# Side-chain replacements in a minibinder for NinB

The starting design is an 82-residue minibinder modelled against the NinB protein from Burkholderiaceae. None of these binders has been made or tested; all structures and binding effects are predictions.

Target sequence: MDKQIFTLTRTNRRFVAETIRDSPDGHMVIVSEPTRTLDQNALLWPLLTEVSRQVVWYGRKLSQNQWKSFFTAALFGMDVVPNMDGTGFVALGERTSTMSKKKFSELIELIFAFGAERNVRFAAPKDQYLARV

Starting design: MTFEELLEKYKDKIPPEEYERYKKLYEEVKERVKKGLPVPELYLGDLVIPSPEESFLIGYISISSKNPEMRKEALKLLQEKQ

Structure prediction before any mutation:
């Protein structure tokens, strides 16, 4: 399901209003304060972008969302079950909307440790990201 | 570090059922490779985690172990095996 998400600013209010006007009947509109999940994703995204751009992982480059899924799976652990046809296994995801500050810091640490092993250049030092947690 | 060394290091630090599961999977994967059969694939959404023999089990452990230190070490080992 595609979502359009905007952070309202003084300069985009008209565009957001036009988007709502042009949306099909039956679509939902939600206006709320930003959640910590949105703030966490905004901080995390530059890190995932550099890994996605610079790392070849077993012959391929993964997307930012694939790296996010893999790092979070490694951080939290996931149940793994056989798939329906018995040829492999599927990881069962936990639904979490936010991470605690401690877990989010650990995720940043994991990404930087992983990137260091592969000589990933990040836009800023780790401590700059950890200070924003 | 090898897969066997990782598994032995954590033998007493994971549930016995988890240890036995990894041993059983390792033997099954080795038999498949010996017979020229496909190694199982592990899916995390639309990502297929690497499936070469030892890397499959290391990848499996890196997201499935109940011991977070074992998961961390498996992830490090997985990137080293590349």

The binder's strand, Glu41 to Tyr43, pairs with the target's backbone at Phe89 and Ala91. The following loop lies across the target helix bearing Gln66 and Phe70. Binder helix 3 touches the target's Val80 and Phe89, while helix 4 runs past Trp57, Tyr58, Leu110 and Phe114.

Each mutant is made from, and compared with, the working design, meaning the best so far. Replacements are always in the binder.

## L47I

What happens when loop residue Leu47, which rests on the target's Leu62 and Phe70, becomes isoleucine? Predicted affinity falls. Ile47 touches only Gln66, and the binder's Ile63 and Leu78 also leave Phe70. Branching nearer the backbone probably shortens its reach.

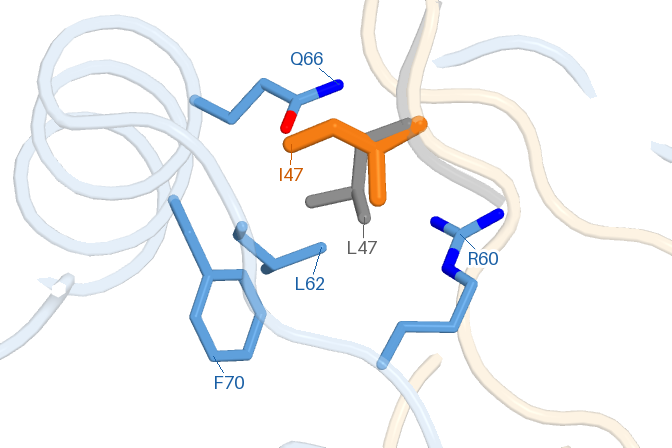
L47I near the target's Leu62, Gln66 and Phe70, with the old side chain gray, the new one orange and target residues blue. Only one of the repeated predictions is pictured each time, with dashes for its possible hydrogen bonds; the text follows the consensus of the predictions, so the two can differ.

## R71Y

Arg71 in helix 4 hydrogen-bonds to the target's backbone at Ala74, Leu75 and Phe76. Can tyrosine stand in? The mutant is a far poorer predicted binder, with no reliable placement on the target. A single hydroxyl presumably cannot replace arginine's several hydrogen-bond donors.

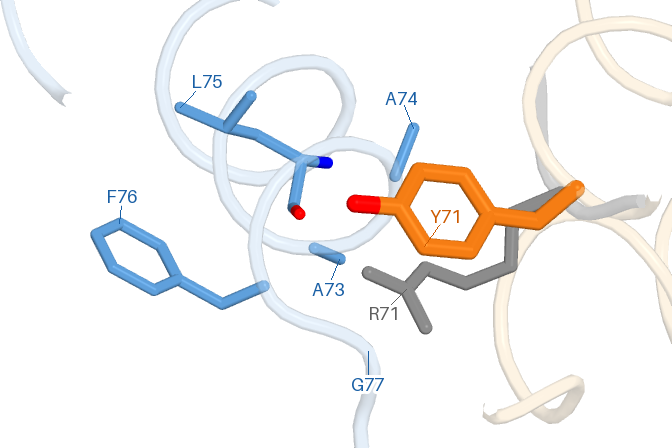
R71Y overlaid on the working design's pose, beside target residues Ala73 to Gly77.

## Y43V/K72L

Tyr43 pairs with the target strand and touches Val90, while Lys72 in helix 4 has no steady partner. How do valine and leucine fare? Predicted affinity rises, and this becomes the working design. Val43 keeps the backbone pairing but not the Val90 contact, and Leu72 reaches the target's Leu110. Valine's liking for strands and the added nonpolar contact could each contribute.

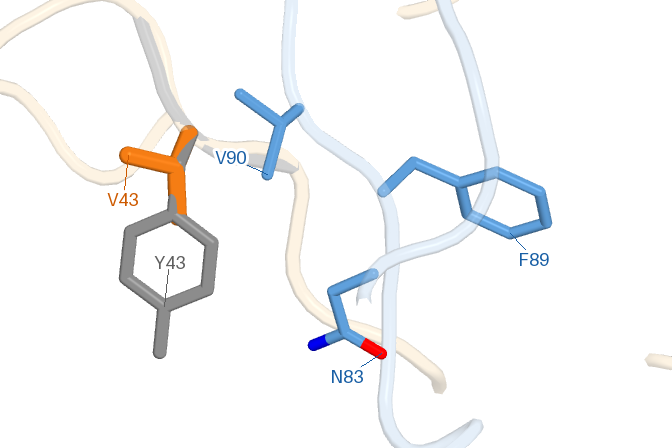
Y43V beside the target's Phe89 and Val90.

## I63V

Ile63 in helix 3 sits against the target's Phe70, Ala73 and Val80. What does removing one methyl group do? Predicted affinity falls sharply. Val63 keeps the backbone bond to Met78 but packs only against Ala73, suggesting it is too short to fill the space.

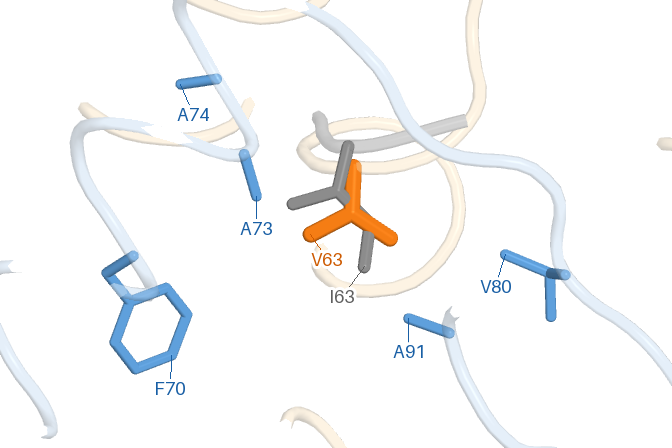
I63V among the target's Phe70, Ala73 and Val80.

## P40H/L44H

Binder Pro40 touches the target's Phe89, and Leu44 lies among Ser69, Phe70, Ala73, Met78 and Ala91. What if both loop residues become histidine? The mutant is far inferior by the computed score. His40 keeps Phe89 and adds Gly88, but His44 retains only Ser69 and Ala91. A polar ring in that largely nonpolar site is the likelier cause, though neither replacement is tried alone.

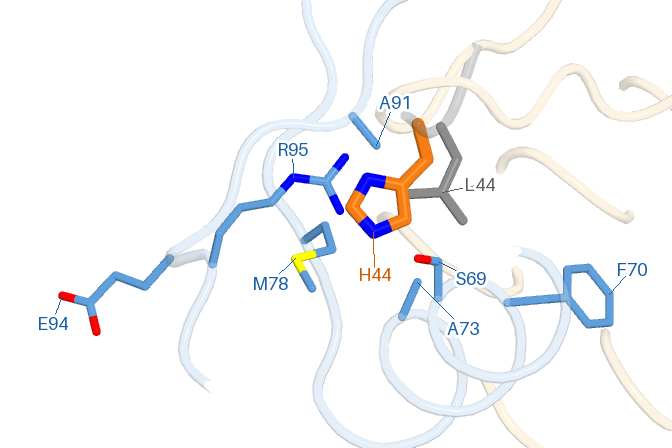
L44H with the target's Ser69, Phe70, Ala73, Met78 and Ala91.

## L47T

Leu47 now contacts the target's Leu62, Gln66 and Phe70. How does small, polar threonine compare? It makes a much poorer predicted binder. Thr47 hydrogen-bonds to Gln66 but loses both hydrophobic partners, and the new bond apparently cannot compensate.

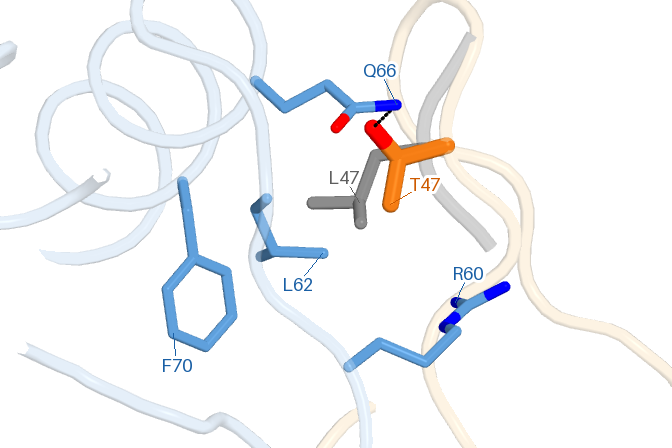
L47T beside the target's Leu62, Gln66 and Phe70.

## Y60W/K76R/Q79D/K81R

Binder Tyr60 lies against the target's Val80 and Phe89. Gln79 touches Trp57 and Phe114, Lys81 grazes Tyr58, and Lys76 has no lasting contact. What comes of replacing all four? Predicted affinity falls steeply, and the model finds no dependable pose. Tryptophan may be too bulky, or aspartate ill-suited to aromatic neighbors and the target's nearby Glu117, but the effects cannot be separated.

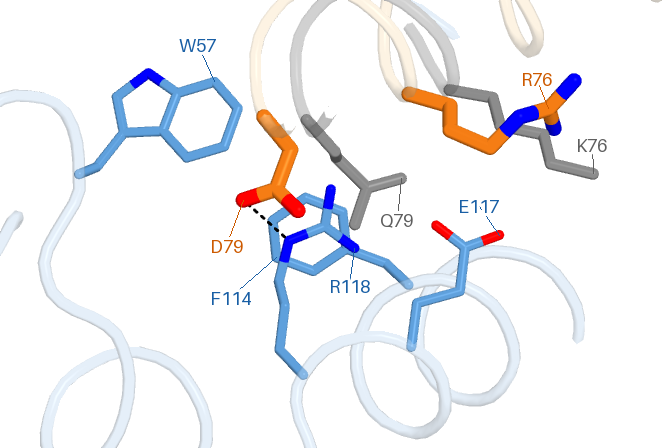
Q79D and K76R near the target's Trp57, Phe114 and Glu117.

## V29L/L42I/L78I/Q79A

Binder Val29 has no steady target contact, while Leu42 touches Val80 and Phe89. Leu78 meets Trp57 and Tyr58, and Gln79 meets Trp57 and Phe114. How does this set of aliphatic replacements do? The result is a far poorer predicted binder. Ile42 loses Val80, Ile78 gains Phe70 but drops its backbone bond to Tyr58, and Ala79 trades Trp57 for Arg118. Helix 4 may have shifted, though no single replacement can be blamed.

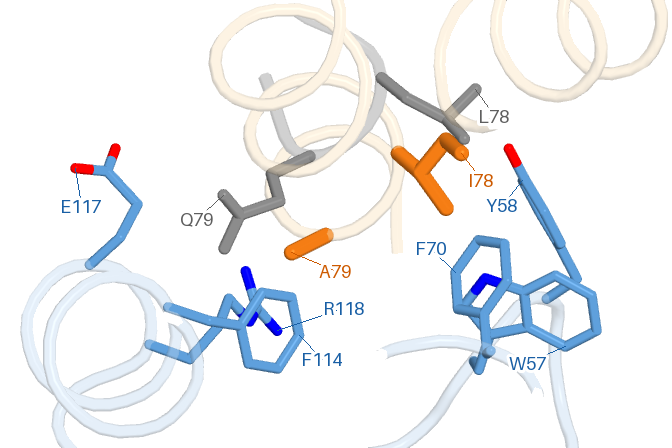
Q79A and L78I with the target's Trp57, Tyr58, Phe70, Phe114 and Arg118.

## E41W/F56W

The binder's Glu41 pairs its backbone with the target's Phe89, and Phe56 in helix 3 leans on that same residue. What do two tryptophans do here? Predicted affinity falls a long way, leaving the binding position uncertain. Either large ring might crowd the strand pairing.

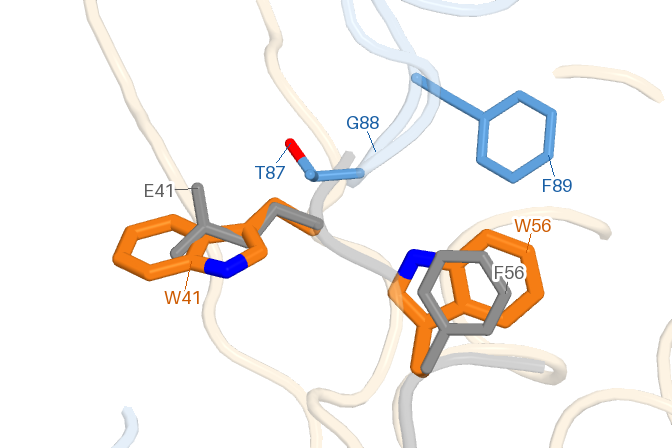
E41W and F56W near the target's Thr87, Gly88 and Phe89.

## I63Q/K76R

Ile63 contacts the target's Phe70, Ala73 and Val80, whereas Lys76 has no regular partner. Do glutamine and arginine suit these places? By the computed score the mutant is greatly inferior, and it has no trustworthy pose. An amide in the nonpolar site at 63 seems the likelier problem, although the two are not separated.

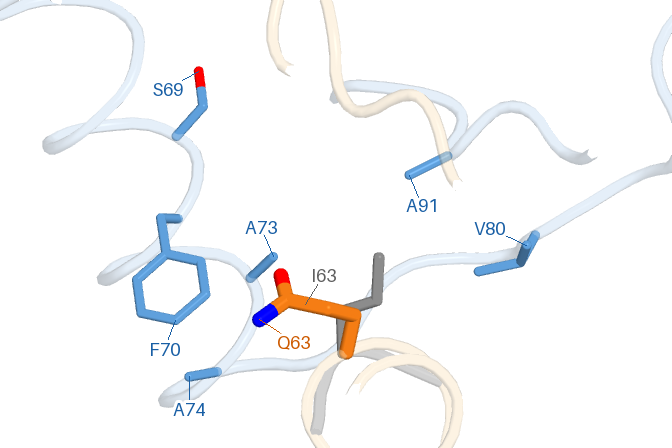
I63Q among the target's Phe70, Ala73 and Val80.

## L78I

Leu78 in helix 4 lies on the target's Trp57 and Tyr58, with a backbone bond to Tyr58. What does isoleucine do by itself? Predicted affinity falls heavily, so this replacement could account for the earlier loss with V29L/L42I/L78I/Q79A. Ile78 keeps both rings, adds Phe70 and switches its backbone bond to Arg118, while binder Asp46 loosens from Gln66. These contacts do not explain so large a loss; isoleucine's weaker helix preference may matter.

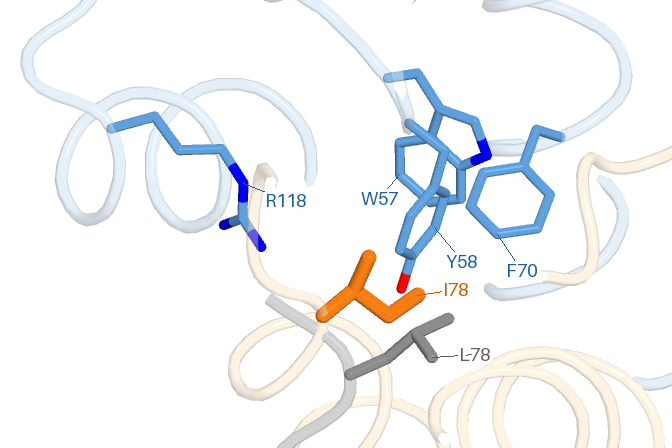
L78I with the target's Trp57, Tyr58, Phe70 and Arg118.

## S62M

Ser62 in helix 3 only brushes the target's Phe70, Ala73 and Ala74. What changes with methionine? This is a better predicted binder, and it is carried forward. Met62 settles against Phe70 and Ala74, probably covering nonpolar surface that serine is too short to reach.

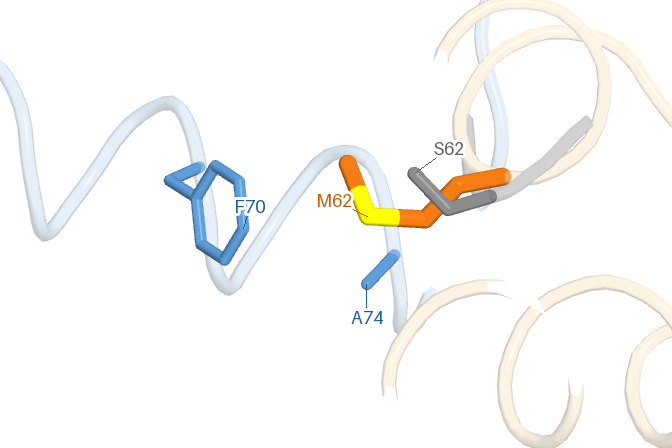
S62M beside the target's Phe70 and Ala74.

## Y60M/P68K/Q79M/K81R

Binder Tyr60 touches the target's Val80 and Phe89, and Gln79 touches Trp57 and Phe114. Pro68 in helix 4 has no steady contact, and Lys81 skims Tyr58. How do these four replacements work together? The mutant is superior by the computed score and becomes the working design.

Met60 keeps tyrosine's partners, Lys68 forms a salt bridge with Glu106, and Arg81 makes a backbone hydrogen bond to Trp57. Met79 adds Trp67 and Phe70, so its flexible nonpolar chain meets four aromatic rings. Any of these could contribute.

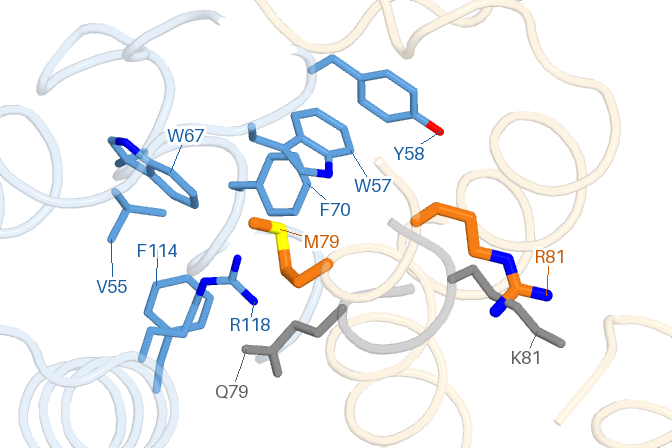
Q79M and K81R near the target's Trp57, Trp67, Phe70 and Phe114.

## L25R/L42Q/R71W/R81K

The binder's Leu25 and Leu42 both rest on the target's Phe89. Arg71 bonds to the backbone of Ala74 and Leu75, and Arg81 bonds through its own backbone to Trp57. What follows from replacing them together? Predicted affinity falls drastically, and no convincing pose emerges. Losing Arg71 may be enough, as R71Y suggests, but polar groups beside Phe89 could also hurt.

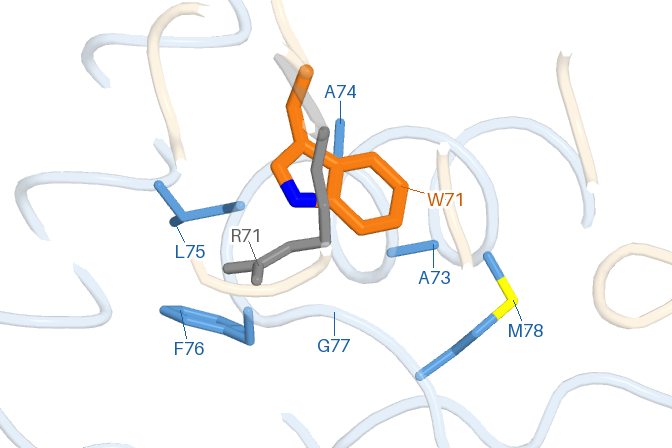
R71W beside target residues Ala73 to Met78.

## L47I/G59S

Leu47 spans the target's Leu62, Gln66 and Phe70, while Gly59 in helix 3 makes no steady contact. How does isoleucine do alongside serine? The pair gives a poorer predicted binder. Ser59 finds no partner, and Ile47 keeps Leu62 and Gln66 but misses Phe70, again a plausible cause.

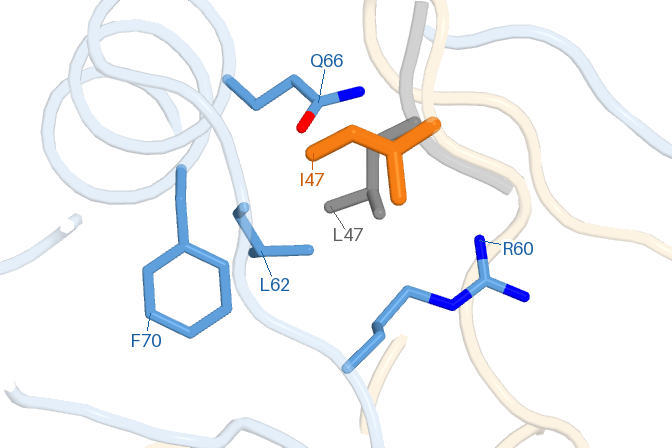
L47I with the target's Leu62, Gln66 and Phe70.

## M79Q

Met79 sits among the target's Trp57, Trp67, Phe70 and Phe114. What if it alone reverts to glutamine? Predicted affinity falls. Gln79 picks up Arg118 but loses Trp67 and Phe70. Methionine thus earns some credit for the gain with Y60M/P68K/Q79M/K81R, probably because it suits aromatic surroundings better than an amide.

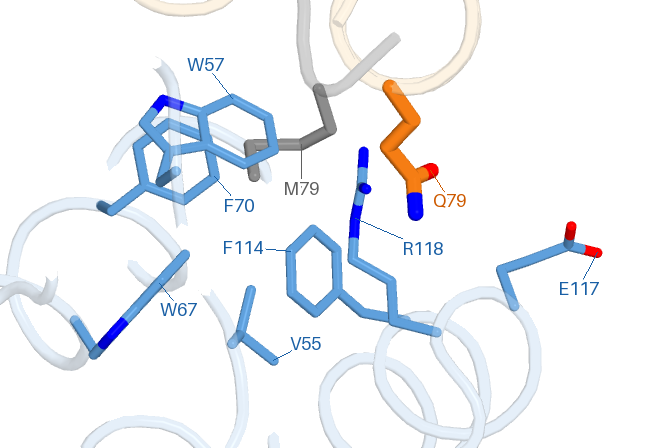
M79Q among the target's Trp57, Trp67, Phe70, Phe114 and Arg118.

## F56K

Phe56 lies against the target's Phe89. Can lysine serve there? The mutant is inferior by the computed score. Lys56 holds no steady contact, and the binder's Glu41 and Val43 each lose a backbone bond to the target. The phenyl ring may help brace the strand pairing.

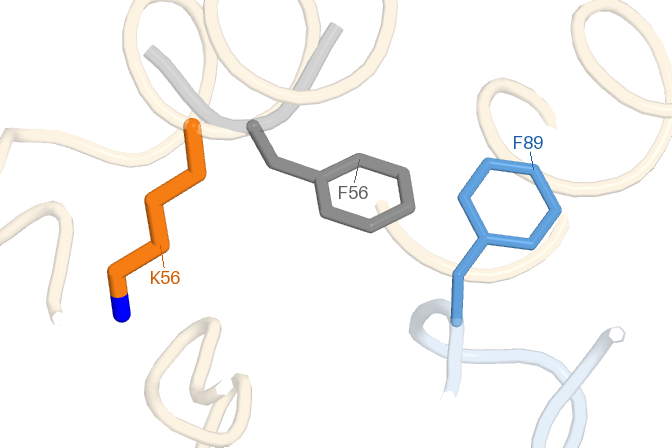
F56K beside the target's Phe89.

## L47I

Leu47 still touches the target's Leu62, Gln66 and Phe70. How does isoleucine alone fare in the present working design? It again yields a poorer predicted binder. Ile47 keeps only Gln66, reinforcing the inference that leucine's shape is what reaches Phe70.

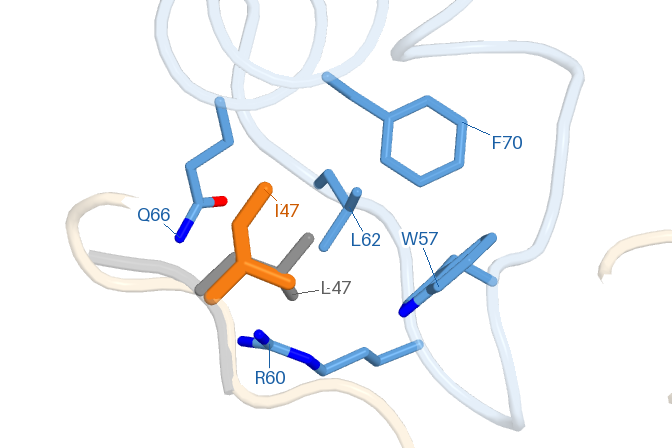
L47I near the target's Trp57, Leu62, Gln66 and Phe70.

## The resulting design

The best design overall carries Y43V/Y60M/S62M/P68K/K72L/Q79M/K81R. It is a far better predicted binder than the start, with a confidently modelled interface.

Final design: MTFEELLEKYKDKIPPEEYERYKKLYEEVKERVKKGLPVPELVLGDLVIPSPEESFLIGMIMISSKNKEMRLEALKLLMERQ

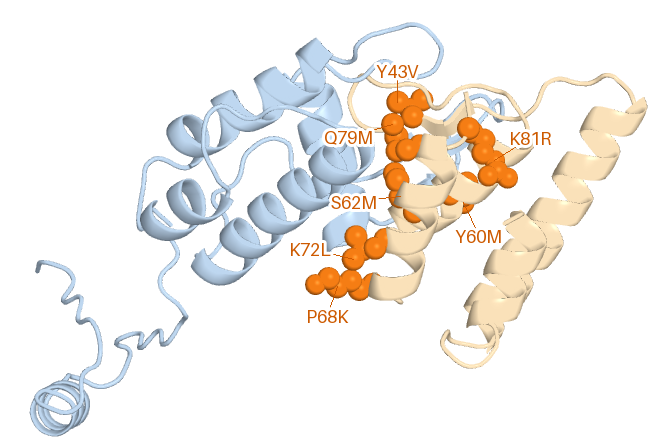
The whole final complex, with the target pale blue, the binder pale orange and side chains that differ from the start as orange spheres.

## What this target wants

The predictions favor nonpolar side chains of the right reach around the target's Phe70 and Ala73: leucine at binder position 47, methionine at 62, isoleucine at 63 and, less certainly, leucine at 44. By the target's Trp57, they favor leucine at 78 and methionine at 79.

They also favor arginine at 71 to bond with the target's backbone, and an intact strand pairing at 41 to 43, with Phe56 against the target's Phe89. Val43, Met60, Lys68, Leu72 and Arg81 appear in improved mutants, but their individual worth is unknown.

The predictions argue against beta-branched residues at 47 and 78, a shorter chain at 63, aromatic rings at 71, and polar side chains at these hydrophobic contacts. Even exchanging leucine for its isomer isoleucine can cost much predicted affinity.